Interviewer: The target is Immunity protein 42 from Flavobacteriaceae: MIVGNKKSFAVEFTQSESNPKMGYGKVWIQNEFYGTKEDLIYFQGYLISLLDELINTKEIDFEFEKLSDSELFECFENKPNRDDYLIRGATFTDDFIAYGFEKNGDVNLIWKIRNDKEILFSDLIDYETEIKFCHTEKLEIENIKSELQEKNSL

The starting minibinder is: PVIIVEVKDEATRERIRARVEAVARPEGIVLVKERRDHYRLAVLDGDRLHDYIVPFDQPDLIADLVARV

In silico complex, binder last:
Amino acid sequence: MIVGNKKSFAVEFTQSESNPKMGYGKVWIQNEFYGTKEDLIYFQGYLISLLDELINTKEIDFEFEKLSDSELFECFENKPNRDDYLIRGATFTDDFIAYGFEKNGDVNLIWKIRNDKEILFSDLIDYETEIKFCHTEKLEIENIKSELQEKNSL
Amino acid sequence: PVIIVEVKDEATRERIRARVEAVARPEGIVLVKERRDHYRLAVLDGDRLHDYIVPFDQPDLIADLVARV
């Protein structure tokens, strides 16, 4: 099932037959996906919690506004304040390193797949190793979260 | 309780399940997942998720943590 639009922001998920509060899911931002659909999760504590983390990203300091995507990723990797922008995610995003921030009402996500460990999930084996930089409106994430919560309460 | 144990080795999986079943609340939800060098234990208490990393050489800690929630 897909809620939203993959070209902007969407959640793709499949509920478990035995427990509809559990299943598989990942997010889509600008046609790029983040997470694996092969890891069994609690939707509320994992997927919804990730959406909350994206919604609550810190506004980026103005000193970073001229940096390219790769410069930003490297800067966050090496700065004492990297934890301010780190996206922790959950088990279904453990194969990624990700940073998030808000700019002008948009949520920005910069991530790459880890290449220092064996990939356990088949949907990530061929994942591109380049840094990805995507953004979407915060309001769109909030609206998708609200729609998912209505379906999860069903 | 809902108890899901995703562990490859059958003997290990059944030991963990039995130990968790003995201590889990009737309404409890427990998920144990095998990773490369550890277990991930998730215990759902109402709407609060407790998530633990458990070393492979301490599998008995899984049930101890479930009992504390």
């Amino acid at each position: 099932m897909i809620v939203g639009n993959k070209k902007s922001f969407a959640v793709e998920f499949t509920q478990s037959e035995s427990n509809p509060k559990m299943g598989y899911g990942k997010v889509w931002i600008q046609n790029e996906f983040y997470g694996t659909k092969e890891d069994l999760i609690y939707f509320q504590g994992y997927l919804i919690s990730l959406l909350d983390e994206l919604i609550n990203t810190k506004e980026i300091d103005f000193e970073f506004e001229k940096l390219s995507d790769s410069e930003l990723f490297e800067c966050f990797e090496n700065k004492p304040n990297r934890d301010d922008y780190l996206i922790r995610g959950a088990t279904f995003t453990d194969d990624f390193i990700a940073y998030g921030f808000e700019k002008n009402g948009d949520v920005n996500l910069i991530w790459k797949i880890r290449n220092d460990k064996e990939i356990l999930f088949s949907d990530l084996i061929d994942y591109e190793t380049e840094i990805k930089f995507c953004h979407t409106e915060k309001l769109e994430i909030e609206n998708i979260k609200s729609e998912l919560q209505e379906k999860n309460s069903l | 309780p809902v108890i899901i144990v995703e562990v490859k080795d059958e003997a290990t999986r059944e030991r963990i399940r039995a130990r968790v079943e003995a201590v889990a609340r009737p309404e409890g939800i427990v998920l144990v997942k095998e990773r490369r060098d550890h277990y991930r234990l998730a215990v759902l208490d109402g709407d609060r998720l407790h998530d633990y990393i458990v070393p492979f050489d301490q599998p008995d800690l899984i049930a101890d943590l479930v009992a504390r929630v």

Designer: All structures and binding effects here are computed estimates, untested by experiment.

Interviewer: The binder's Leu31, on strand 2, rests against target Leu40 and Tyr42. Would Leu31Asn count as affinity maturation?

Designer: No, predicted affinity erodes, so the starting design remains the template. The variant has no reliable placement on the target. A polar amide probably makes a poor partner for those hydrophobic side chains.

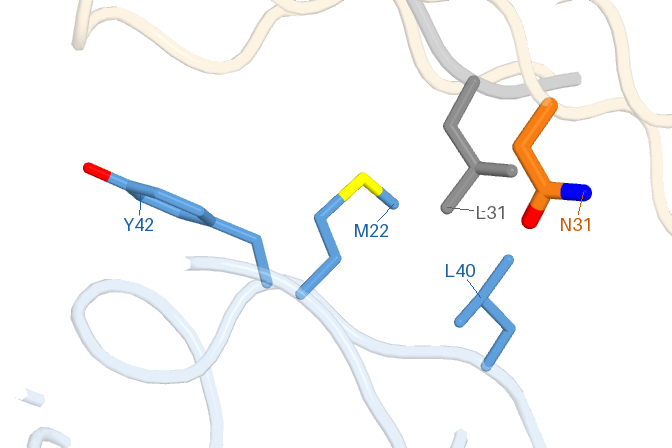
Leu31Asn, with the old side chain gray, the new one orange, and target Met22, Leu40 and Tyr42 blue. Only one of the repeated predictions is pictured each time, with dashes for its possible hydrogen bonds; the description keeps to bonds found in a majority of the models.

Interviewer: On binder strand 4, Leu49 touches target Tyr42, Gly45 and Tyr46. Would Leu49Ser be an upgrade?

Designer: No, a predicted downgrade. The binding geometry becomes uncertain, but serine is plausibly too small and polar to cover this aromatic patch.

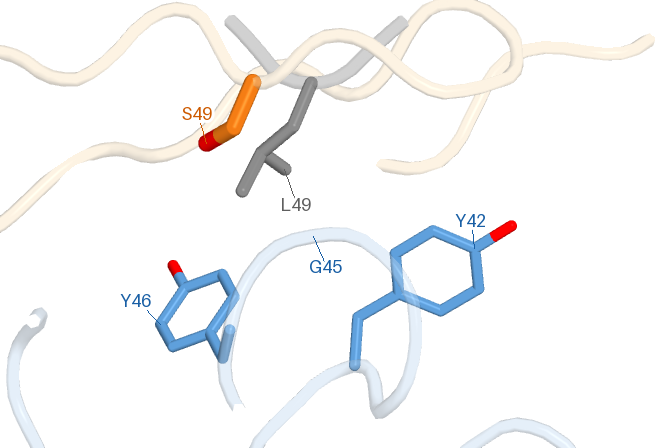
Leu49Ser beside target Tyr42, Gly45 and Tyr46.

Interviewer: The binder's loop residue Arg36 pairs with target Asp95, contacts Lys117, Glu118 and Leu120, and hydrogen-bonds to Glu118's backbone. Arg40, on binder strand 3, meets target Thr91 and pairs with Asp94. Should I expect Arg36Phe/Arg40Val to leave binding intact?

Designer: Expect a large change for the worse. No dependable complex emerges. Neither new side chain can form a salt bridge, a likely cost, though their effects can't be separated.

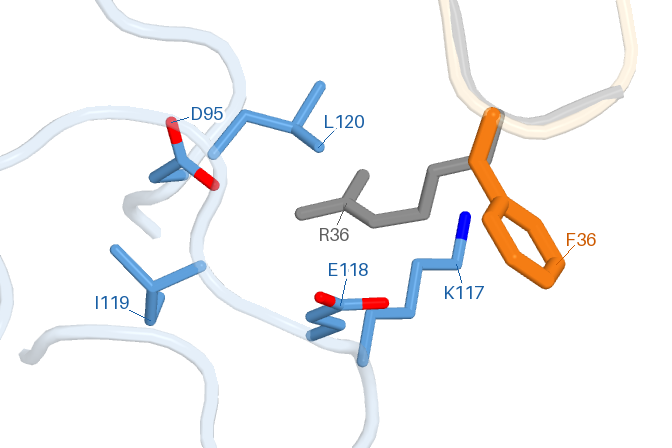
Arg36Phe, overlaid on the earlier design's pose, with target Asp95, Glu118 and Leu120.

Interviewer: Glu6, on binder strand 1, touches target Leu40. What would you anticipate from Glu6Trp/Arg36Lys, which also replaces the arginine paired with target Asp95?

Designer: A steep decline in predicted binding, with no trustworthy contacts to inspect. Lysine keeps the charge but may miss arginine's reach and hydrogen bonds, or tryptophan may crowd the interface.

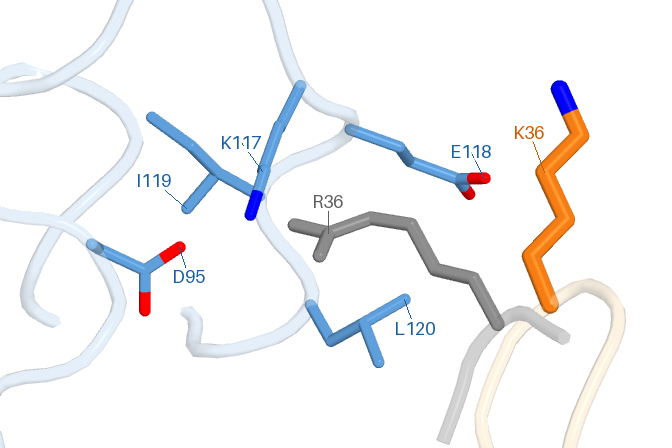
Arg36Lys near target Asp95, Lys117 and Glu118.

Interviewer: Ile29, on binder strand 2, lies against target Tyr42 and makes a backbone hydrogen bond to it. Predict complex formation for Glu6Asp/Ile29Val, which also shortens the side chain touching target Leu40.

Designer: It is predicted to be disfavoured. The binder's position is unresolved. Trimming both side chains could thin the packing, but neither can be singled out.

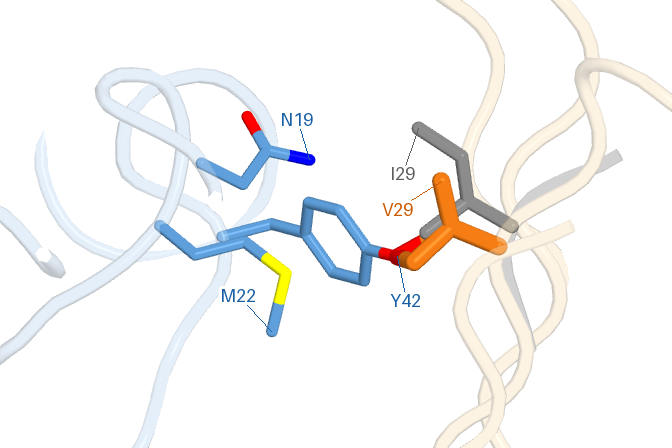
Ile29Val with target Asn19, Met22 and Tyr42.

Interviewer: Would Ile29Lys/Arg36Tyr mature affinity, replacing the binder's contacts with target Tyr42 and the Asp95 region?

Designer: No, modelled affinity erodes sharply, and no convincing arrangement appears. Placing a charge by the target's ring while giving up a salt bridge may hurt at both sites.

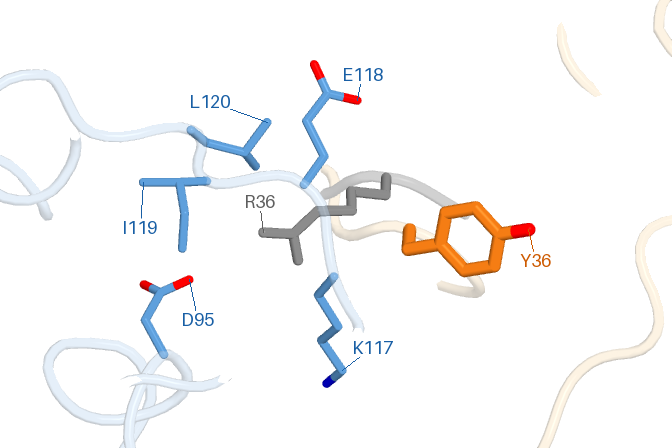
Arg36Tyr beside target Asp95, Glu118 and Leu120.

Interviewer: Suppose someone swaps in Glu6Ala/Leu49Met, changing the residues against target Leu40 and the patch of Tyr42, Gly45 and Tyr46. An upgrade?

Designer: No, the prediction is a downgrade, with the docking left unclear. Alanine may lose a contact, or flexible methionine may fit less snugly than leucine.

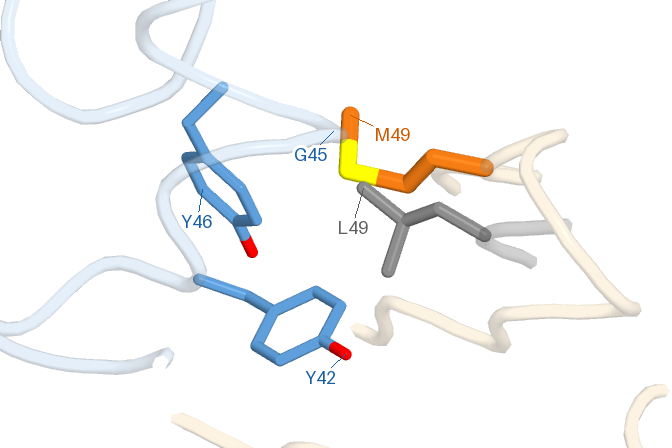
Leu49Met near target Tyr42, Gly45 and Tyr46.

Interviewer: Does Arg36Ile alone leave binding intact, given the arginine's links to target Asp95 and Glu118?

Designer: It changes predicted binding for the worse. The new contacts are uncertain, but isoleucine's side chain can supply neither polar link. Every variant replacing Arg36 fares worse, suggesting arginine suits this template.

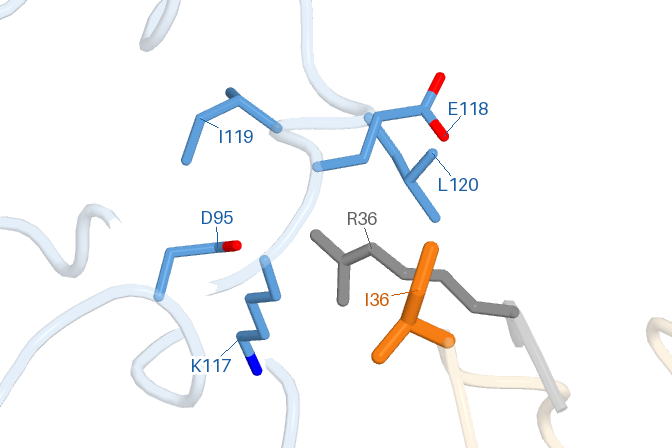
Arg36Ile with target Asp95, Lys117 and Glu118.

Interviewer: The binder's Ala42, on strand 3, sits against the target's Tyr42. What do you anticipate from Ala42Gly?

Designer: A large predicted improvement, and this variant becomes the template. Gly42 only grazes target Tyr46. Binder Asp47 gains contact with target Gln44, while binder Ile4, Glu6 and Leu31 all leave target Leu40. Removing the methyl group may let the sheet settle differently against the tyrosines, although the contacts alone don't explain so large a gain.

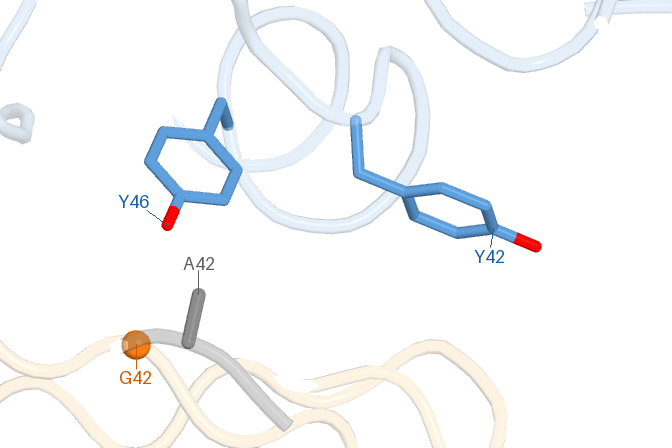
Ala42Gly beside target Tyr42 and Tyr46.

Interviewer: In this template, Ile29 touches target Tyr42, and the loop residue Asp47 touches target Gln44. How would Ile29Val/Asp47Lys affect complex formation?

Designer: It is predicted to be favoured, and both substitutions join Gly42 in the template. Each new residue keeps the same partner, while binder Lys33 loses its hydrogen bond to target Thr91. Valine may suit the adjusted fit, or removing aspartate may help; the credit can't be assigned.

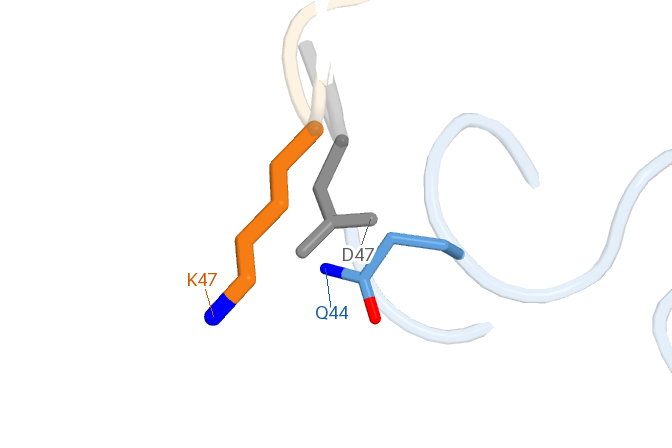
Asp47Lys next to target Gln44.

Interviewer: Binder Leu31 now contacts target Met22, Ile41 and Tyr46. Its strand neighbour Lys33 pairs with target Asp39, touches Thr91 and hydrogen-bonds to Leu40's backbone. Is Leu31Phe/Lys33Glu affinity-maturing?

Designer: No, computed affinity falls steeply, with no credible bound arrangement. Glutamate probably repels target Asp39 and cannot donate that hydrogen bond. Phenylalanine may also be too bulky.

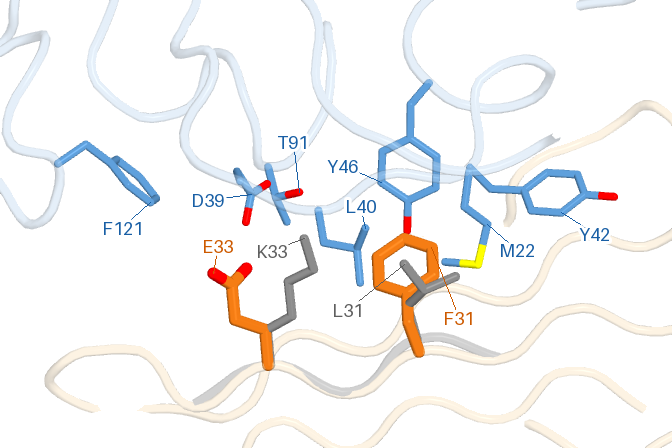
Leu31Phe/Lys33Glu, overlaid on the earlier design's pose, with target Met22, Asp39, Leu40, Tyr46 and Thr91.

Interviewer: Binder Leu49 now lies over target Gly45 and Tyr46. Would Leu49Tyr be an upgrade?

Designer: No, a major predicted downgrade. The model can't place this variant reliably. Glycine leaves the target's helix backbone exposed, and a large ring may not fit where leucine approaches it.

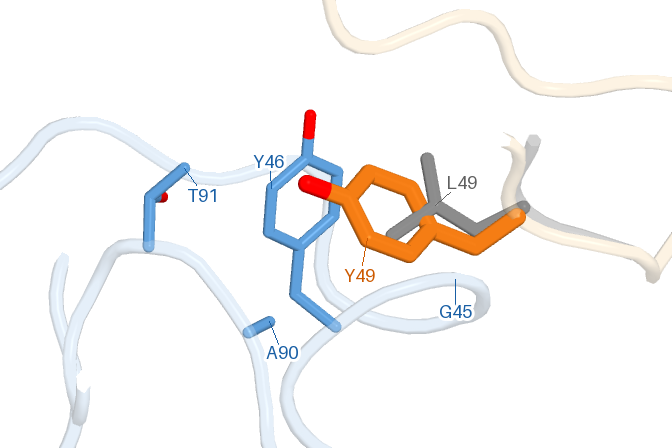
Leu49Tyr near target Gly45, Tyr46, Ala90 and Thr91.

Interviewer: Should I expect Lys47Ser, at the binder's contact with target Gln44, to change binding or leave it intact?

Designer: Expect it to stay about intact, and the template keeps Lys47. Serine also touches Gln44, so neither positive charge nor length seems necessary here.

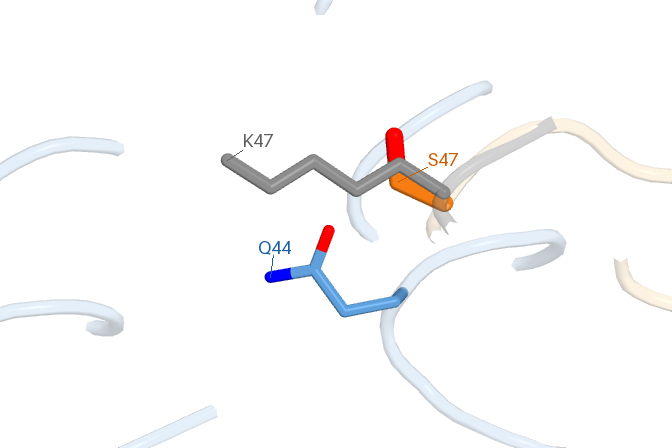
Lys47Ser beside target Gln44.

Interviewer: Binder Val29 meets target Tyr42, while Leu49 covers target Gly45 and Tyr46. What would you anticipate from Val29Ile/Leu49Ile?

Designer: A large decline in modelled binding. Ile29 still meets Tyr42, but Ile49 retains only Tyr46, and binder Lys33 regains its hydrogen bond to target Thr91. Branching nearer the backbone may keep Ile49 from reaching Gly45, though Ile29 could contribute too.

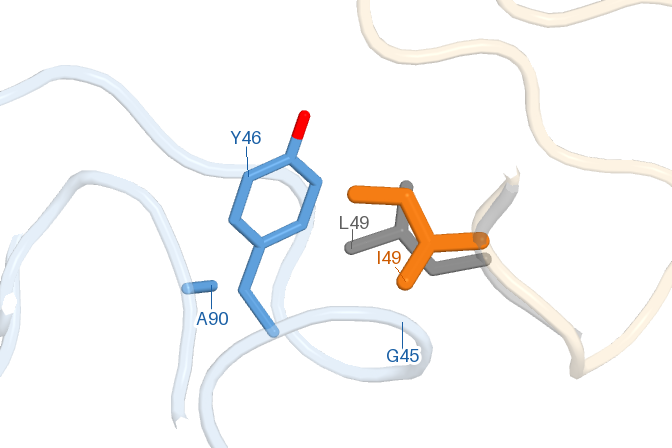
Leu49Ile with target Gly45, Tyr46 and Ala90.

Interviewer: Predict complex formation for Val29Ile/Leu31Val, which alters the binder's contact with target Tyr42 and its packing against Met22, Ile41 and Tyr46.

Designer: It is predicted to be strongly disfavoured. Ile29 stays on Tyr42, while Val31 merely brushes Tyr46. Valine looks too short to span that hydrophobic patch. However, this variant shares Val29Ile with the previous one, so that substitution could matter in both.

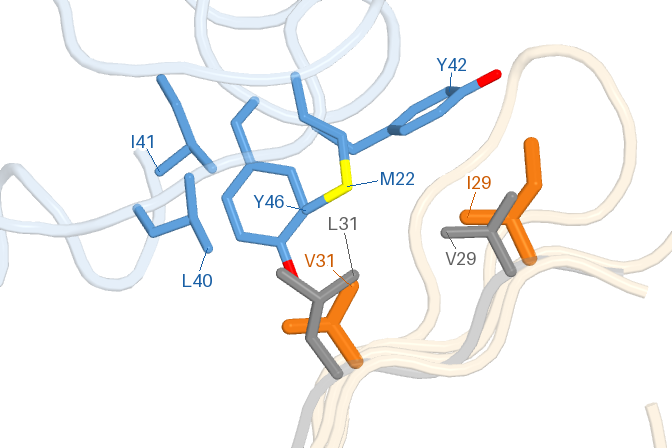
Val29Ile/Leu31Val among target Met22, Ile41, Tyr42 and Tyr46.

Interviewer: The binder's loop residue Arg35 forms a salt bridge with target Asp39. Would Arg35Gln mature affinity?

Designer: No, predicted affinity erodes. Gln35 hydrogen-bonds to target Asp94 and binder Lys33 regains its bond to target Thr91, but binder Leu31 loses target Tyr46. The added hydrogen bonds apparently don't repay the lost charge pairing and packing.

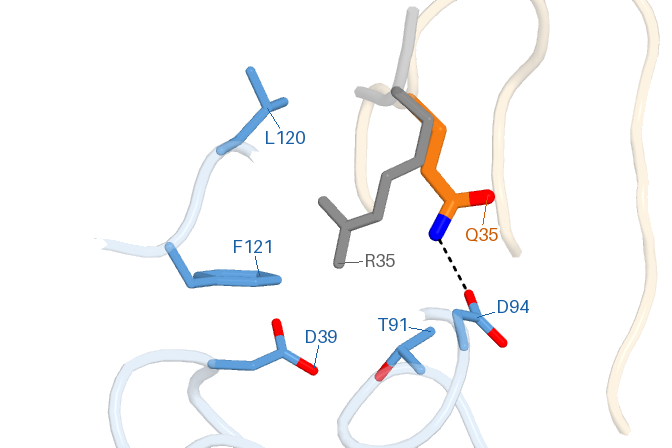
Arg35Gln near target Asp39, Thr91 and Asp94.

Interviewer: Which design comes out best overall?

Designer: The Ile29Val/Ala42Gly/Asp47Lys variant, with a confidently modelled interface and far better predicted binding than the start: PVIIVEVKDEATRERIRARVEAVARPEGVVLVKERRDHYRLGVLDGKRLHDYIVPFDQPDLIADLVARV

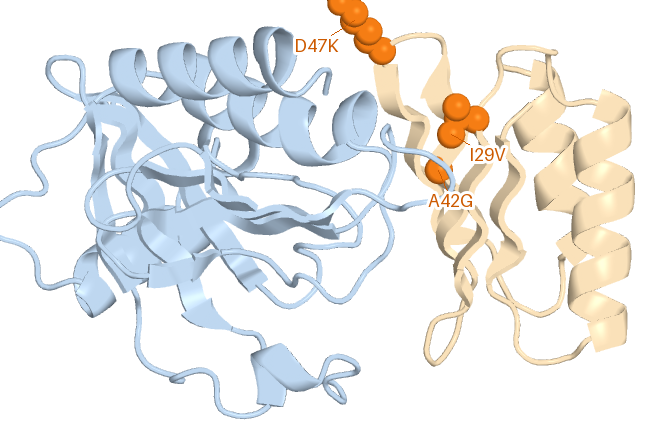
The final complex, with the target pale blue, the binder pale orange, and side chains that differ from the start as orange spheres.

Interviewer: What does this target want from a binder?

Designer: The predictions favour a closely fitted hydrophobic face against target Tyr42, Gly45 and Tyr46. Glycine at binder position 42 gives the only gain traced to a single substitution. Around it, they favour leucine at binder positions 31 and 49, with Val29 and the unvaried Leu44 against target Tyr42. Valine's advantage over isoleucine is never isolated. Binder position 47 accepts lysine or serine.

Beside that face, they favour positive side chains: binder Lys33 and Arg35 for target Asp39, and binder Arg40 for target Asp94, though of these only Arg35 is substituted alone. Binder Arg36 matters in the starting design but is not among the final contacts.

The predictions argue against removing or reversing those charges, and against polar, shorter, bulkier or differently branched replacements for Leu31 and Leu49. An extra hydrogen bond seems a poor trade for lost packing or a salt bridge.